Q: What chemical problem does this site pose? The target is a helix-turn-helix domain-containing protein from Campylobacter helveticus, possibly just one domain of it, and the binder is a nanobody, numbered sequentially along its chain.

Target: MKTIKMVKKDGSFNEQKYYTVKEVADIFGITQATAIKWGNAGKFKVMRFGRQRYILVAEIVDFQQKSIL

Starting nanobody: QVQLVETGGGLVQPGGSLRLSCTASGFISDLSPKTWYRQAPGKQRELVAVINGVDGRINYTDSVRGRFTISRDNTKNMVYLQMNSLKPEDTAVYYCNVGLNDSWGQGTQVTVSS

Predicted starting complex, target first:
């Protein structure tokens, strides 16, 4: 889990917690390719910083709830 | 690859209790969802109970709420299901899962009958 500061339009910071694609894959017991496929299909939002993909922690909380219940 | 072994099933009279155990091995995250499912003959596998691995929230299917308790021990990679006040409709093969992959154990048979 990573914490990243993001600059808002008004110049303030929004501090958010993220998982990497590898961490999401490990959480669900799937391949990274499958985790990327799930992101591309819109099951959770994927953000990019440079060459890295990140998924908000809140997205993963919500996805666990929706995919199980 | 996660490997799952369910134990603790058996034959019990209505109103009885059983405690199911799930041993998970392989690469396991504390943040993984922990679930119990069951499958009665001729029916689809259905959710029984879940622990959200990120926030720890627990949910049950309505038919077992108040009678069953899911728990976990992340240090031992164990998931449990305490089943009280068992009814004939609880008869099924019970499966655990850690994650949302297609890796399943053999399950453990629970039979509630006179």

A: The site is mostly helical and mixes greasy side chains, such as the target's I27, F28, V61 and I68, with the polar amides of Q64 and Q65. A binder has to cover the nonpolar surface while finding hydrogen-bond partners for the polar groups it buries. All structures and binding effects here come from a computer model, not from measurement.

Q: With the starting nanobody as the template, what does L100M do?

A: Predicted binding is unchanged. The binder's L100, in CDR3, lies against the target's F28, F63 and I68 and makes a backbone-to-backbone hydrogen bond with F28. Methionine keeps that bond and both phenylalanine contacts, trading I68 for W38 and S67, while the binder's N101 loses its hydrogen bond to the F28 backbone. The exchanges seem to balance, and leucine stays.

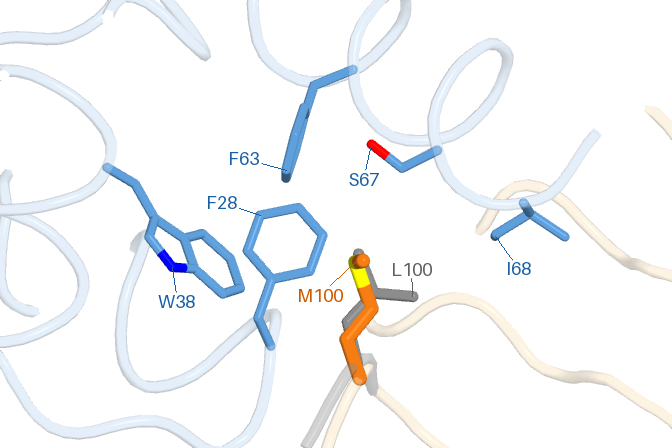
L100M beside the target's F28, W38, F63, S67 and I68, with the old side chain gray, the new one orange and target residues blue. These views use one predicted model apiece and draw its polar contacts as dashes; the text follows the consensus of the predictions, so the two can differ.

Q: How about N59I, in CDR2?

A: There is no real change in predicted affinity. The binder's asparagine rests against the target's L69, and so does isoleucine. The greasier side chain finds no additional partner, and the template keeps N59.

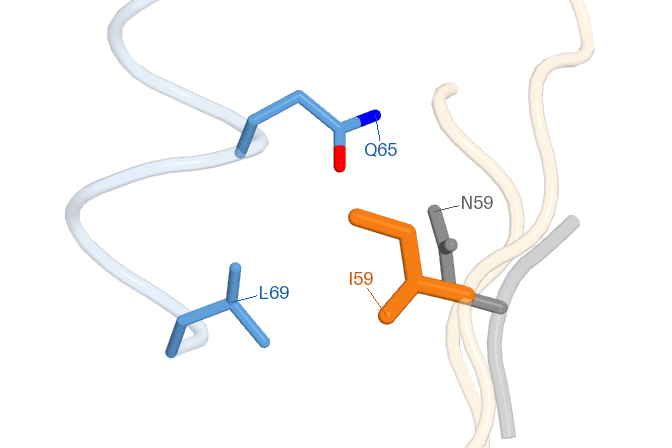
N59I with the target's Q65 and L69.

Q: And an aromatic ring there, N59F?

A: Predicted affinity falls. The model cannot place this candidate reliably, so what becomes of the contact with the target's L69 is unknown. Since isoleucine is tolerated, the ring's size or shape is a likelier problem than its hydrophobicity.

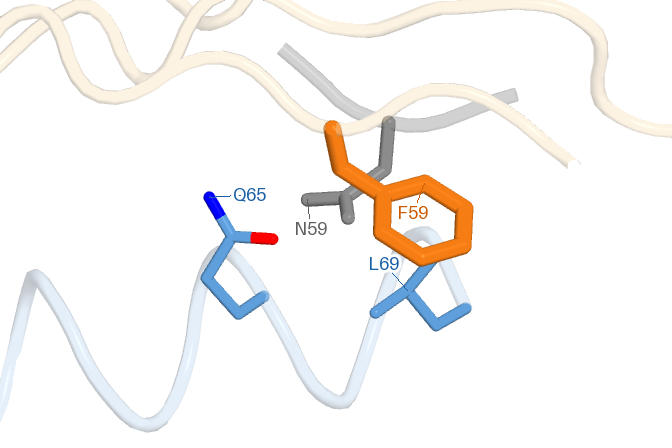
N59F with the target's Q65 and L69.

Q: Back in CDR3, what comes of L100S?

A: A large predicted loss, with no dependable binding geometry. Serine is short and polar, and probably cannot cover the target's F28 and F63 as leucine and methionine do.

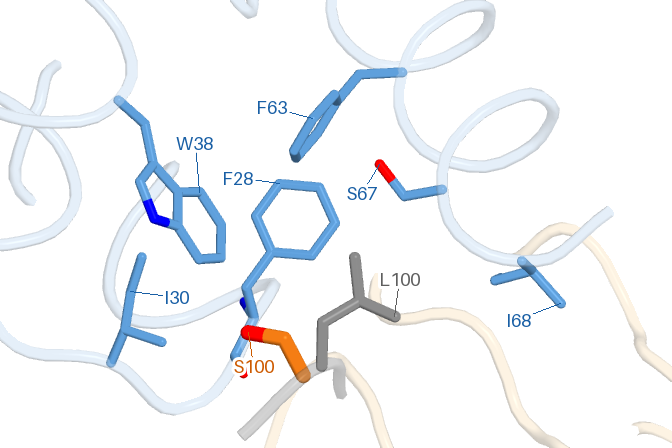
L100S laid onto the template's pose, near the target's F28, W38, F63 and I68.

Q: D55E lengthens a CDR2 side chain and keeps its charge. What happens?

A: Predicted binding is sharply reduced, and the complex becomes uncertain. The binder's D55 only grazes the target's V61, so the contacts do not explain why one extra methylene costs so much.

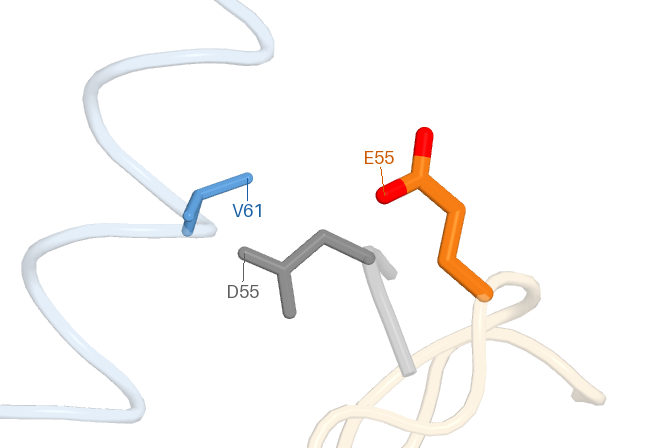
D55E on the template's pose, with the target's V61.

Q: What about S32D, in CDR1?

A: Predicted affinity falls steeply, and the model settles on no clear arrangement. The binder's S32 hydrogen-bonds to the backbone of the target's I27. If its hydroxyl donates to the carbonyl there, a charged aspartate could not take over, since it only accepts hydrogen bonds.

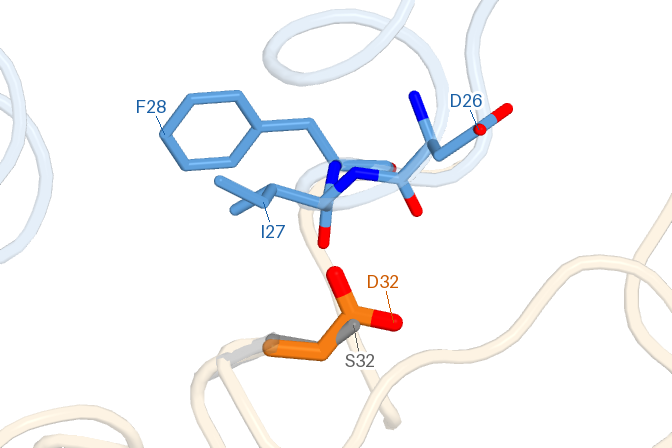
S32D superimposed on the template's pose, beside the target's D26, I27 and F28.

Q: Asparagine is neutral and can donate. How does S32N fare?

A: It also brings a large predicted loss and an unresolved complex. Charge alone therefore cannot account for this position. The bond to the target's I27 backbone probably depends on serine's small size and short reach.

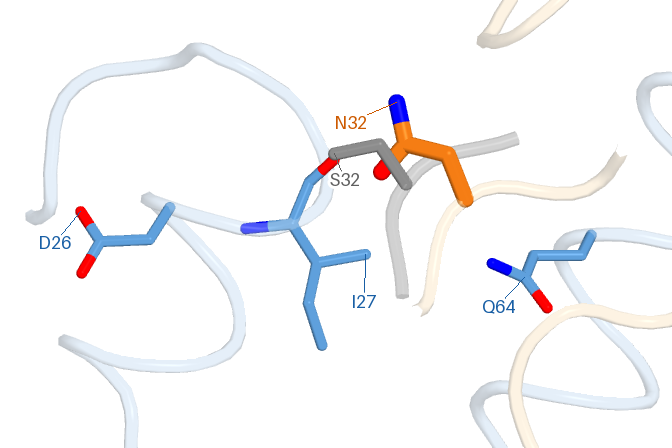
S32N with the target's D26, I27 and Q64.

Q: What is the effect of T35D, also in CDR1?

A: Predicted binding is reduced. The binder's threonine touches the target's I68, whereas the candidate has no trustworthy placement. A carboxylate beside that hydrocarbon side chain would plausibly give up water without gaining a partner.

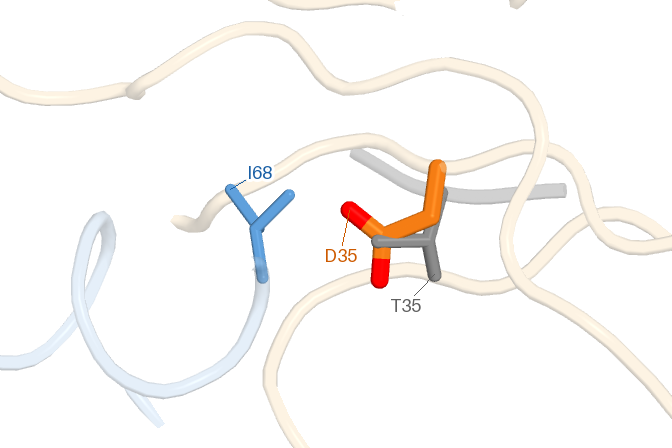
T35D next to the target's I68.

Q: And I51L, a swap of isomers in CDR2?

A: Predicted affinity holds level. Either residue merely brushes the target's Q64. The binder's L100 picks up a contact with the target's S67, to no evident benefit, and I51 remains.

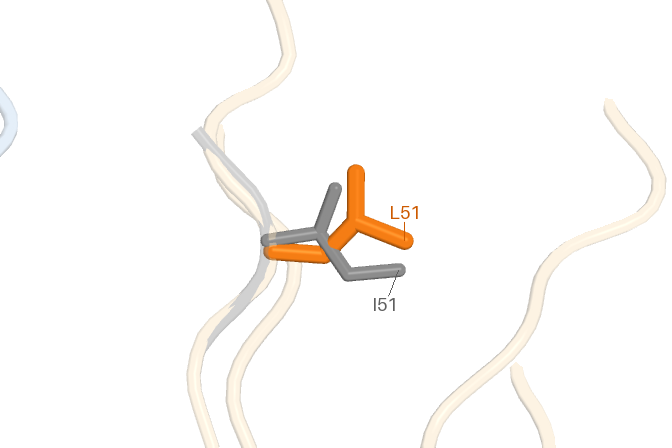
I51L, with no target residue close enough to be drawn.

Q: What does proline do in CDR3, as L100P?

A: The predicted loss is large, and the binding mode is left in doubt. Proline lacks a backbone NH and restricts the loop, which could disrupt the backbone bond to the target's F28. Like serine, it also lacks the reach of leucine or methionine toward the target's aromatic rings.

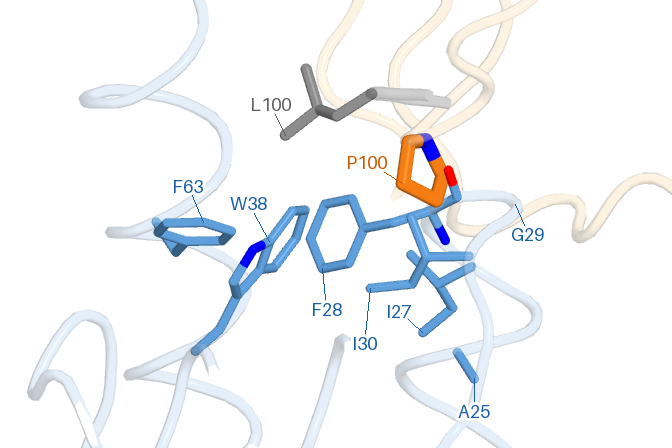
L100P laid onto the template's pose, near the target's I27, F28, G29, W38 and F63.

Q: P33W replaces a proline in CDR1. How does that go?

A: Predicted affinity drops a long way, with no convincing complex. The binder's P33 nestles among the target's F28, Q64 and I68. Tryptophan is probably too bulky for that space, and losing proline's rigidity may also alter the loop.

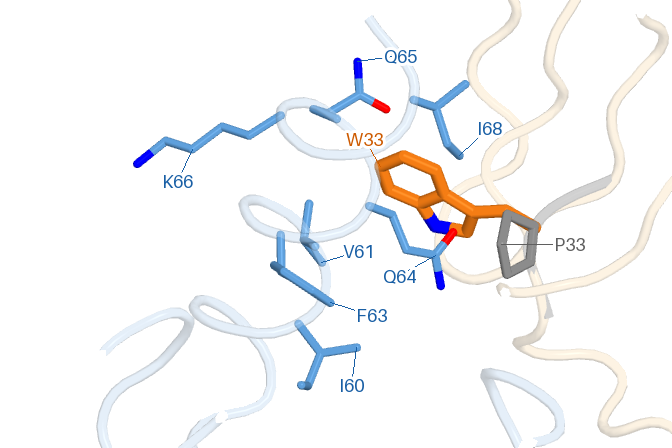
P33W on the template's pose, among the target's I60, V61, F63, Q64 and I68.

Q: What about L31T, in the same loop?

A: Predicted binding is greatly reduced. The binder's L31 leans on the target's Y19 and I27, and its backbone hydrogen-bonds to Q64. The candidate's position is too uncertain to read contacts from, but a shorter, more polar threonine would be expected to cover those two side chains poorly.

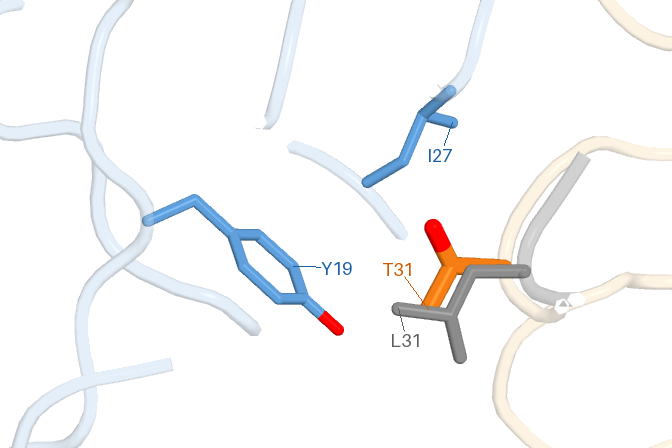
L31T superimposed on the template's pose, with the target's Y19 and I27.

Q: Returning to CDR2, what does D55Y give?

A: A large predicted loss, again without a reliable structure. The binder's faint contact with the target's V61 explains this no better than it does D55E. Since both an acid and an aromatic are disfavored, aspartate may help shape its own loop, though that is conjecture.

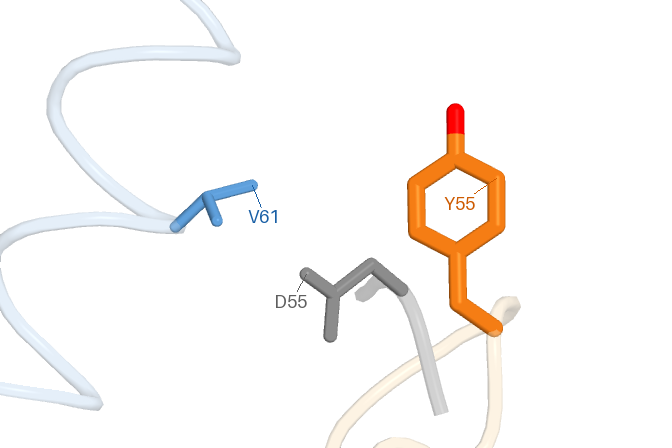
D55Y laid onto the template's pose, with the target's V61.

Q: How does the nearby G53D turn out?

A: Predicted affinity falls, and the model is unsure where the candidate sits. The backbone of the binder's G53 hydrogen-bonds to the target's Q64. Adding a side chain may crowd that approach or disfavor a bend that glycine makes easily.

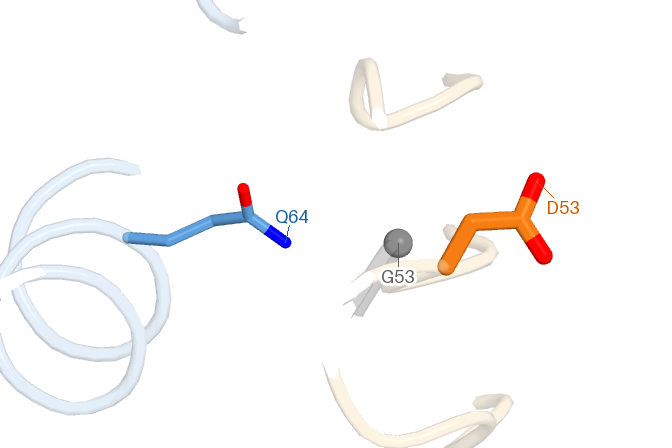
G53D beside the target's Q64.

Q: V50G removes a CDR2 side chain. What follows?

A: A large predicted gain. The binder's V50 presses against the target's I68, which glycine scarcely reaches, and contacts shift elsewhere too. The binder's R57 gains a hydrogen bond to the target's Q65, N59 gains one to the I68 backbone, and L100 meets W38. Meanwhile the binder's P33 and T35 lose touch with I68, and N52 no longer lies against Q65, though their hydrogen bond survives. Removing valine may let the target's helix settle into a better fit. This candidate becomes the template.

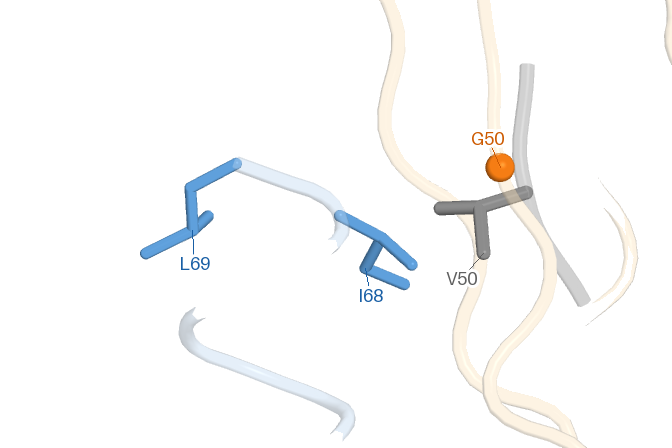
V50G with the target's I68 and L69.

Q: On that template, what does G99D do in CDR3?

A: Predicted binding is reduced. The binder's glycine skims the target's I27 and F28, while aspartate sits against F28. The binder's S29 and T35 gain contacts with the target's I27 and I68, respectively, and N101 bonds to the G29 backbone. However, three hydrogen bonds to the target's backbone disappear: S32 to I27, N59 to I68 and L100 to F28. Those losses, with a charge beside a nonpolar ring, probably outweigh the additions.

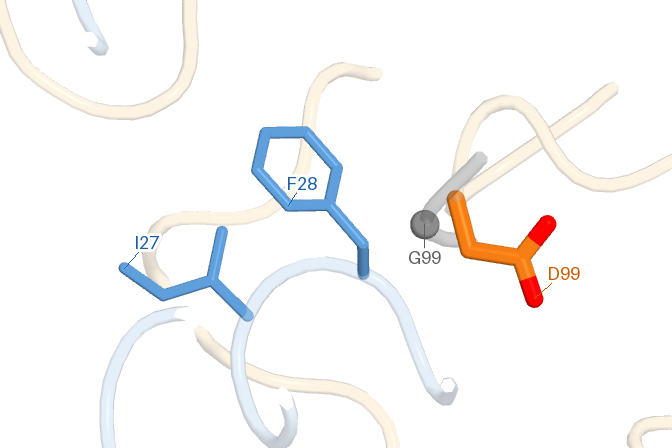
G99D with the target's I27 and F28.

Q: What about V54I, in CDR2?

A: Predicted affinity rises. The binder's valine contacts only the target's V61, whereas isoleucine reaches Y19, I60, V61 and Q64. The extra carbon appears to fill out a largely nonpolar patch while preserving valine's branched shape. The template now carries both V50G and V54I.

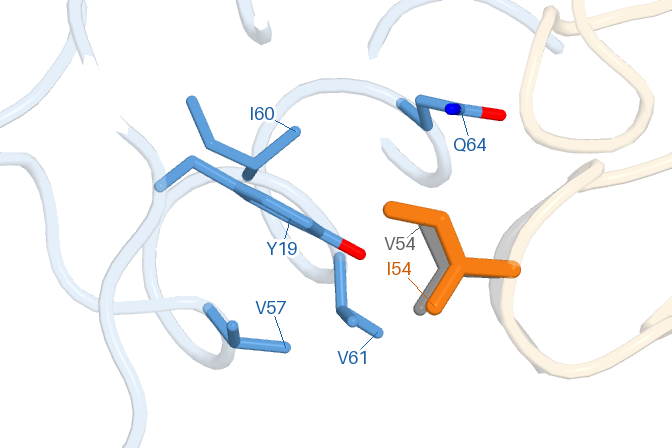
V54I among the target's Y19, V57, I60, V61 and Q64.

Q: And N52S, in the same loop?

A: That mutation gives a predicted loss. The binder's N52 lies along the target's Q64 and hydrogen-bonds to both Q65 and the V61 backbone. Serine keeps the Q64 contact and bonds to that residue instead. The binder's D55 gains a bond to the target's Q65, but I54 loses Y19. The longer amide seems better suited to bridging two points on the helix, so N52 stays.

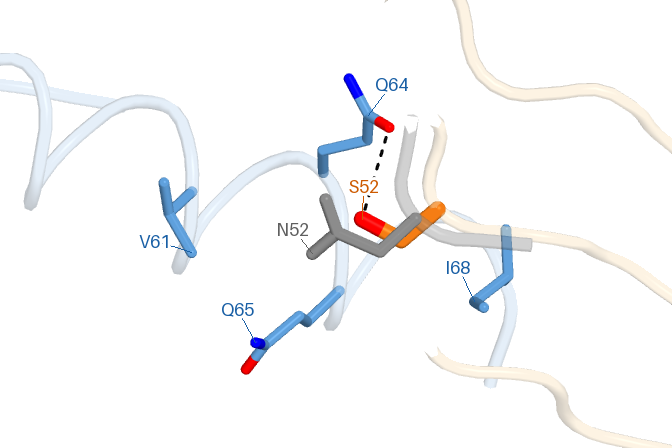
N52S with the target's V61, Q64, Q65 and I68.

Q: What does S32D do on the present template?

A: Predicted affinity falls sharply, as it does on the starting nanobody, and no credible complex emerges. The CDR2 mutations apparently do not relieve the need for serine's hydrogen bond to the target's I27 backbone.

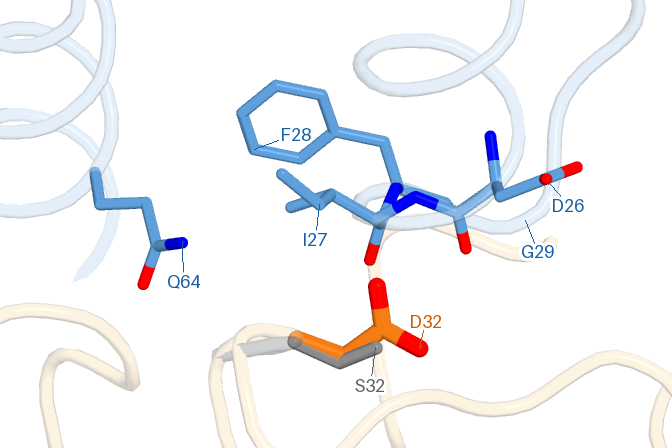
S32D on the template's pose, near the target's D26, I27, F28, G29 and Q64.

Q: Which design is best overall?

A: The one carrying V50G and V54I. Its predicted binding is greatly improved over the start, and the model is confident in its interface.

Final nanobody: QVQLVETGGGLVQPGGSLRLSCTASGFISDLSPKTWYRQAPGKQRELVAGINGIDGRINYTDSVRGRFTISRDNTKNMVYLQMNSLKPEDTAVYYCNVGLNDSWGQGTQVTVSS

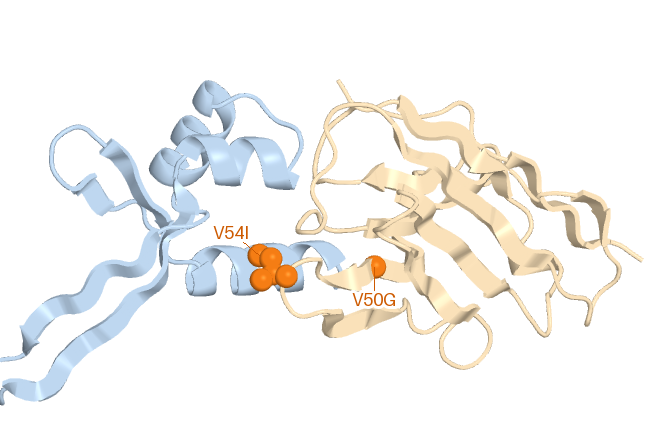
The whole final complex, with the target pale blue, the binder pale orange and side chains that differ from the start as orange spheres.

Q: So what does this target want from a binder?

A: The predictions favor well-fitted nonpolar side chains. On the binder, that means leucine at 31 against the target's Y19 and I27, compact proline at 33 against F28 and Q64, and isoleucine at 54 against Y19, I60, V61 and Q64. Position 100 suits leucine or methionine, reaching the target's F28, W38 and F63. Near the target's I68, glycine at 50 is preferred to valine, so more side chain is not always better. The binder's L47 and N59 also cover I68 and L69, although L47 is untested.

The polar links appear to need exact geometry. The binder's S32 bonds to the target's I27 backbone, N52 to Q65 and the V61 backbone, and R57 to Q65. The backbones of the binder's L31 and G53 engage the target's Q64, while L100 and N101 hold the F28 backbone.

The predictions argue against aspartate at binder positions 32, 35, 53 and 99, asparagine at 32, and large rings at 33 and 59. They also disfavor shortening the side chains at 31, 52 or 100, and replacing D55 with glutamate or tyrosine, however slight its contact with the target looks.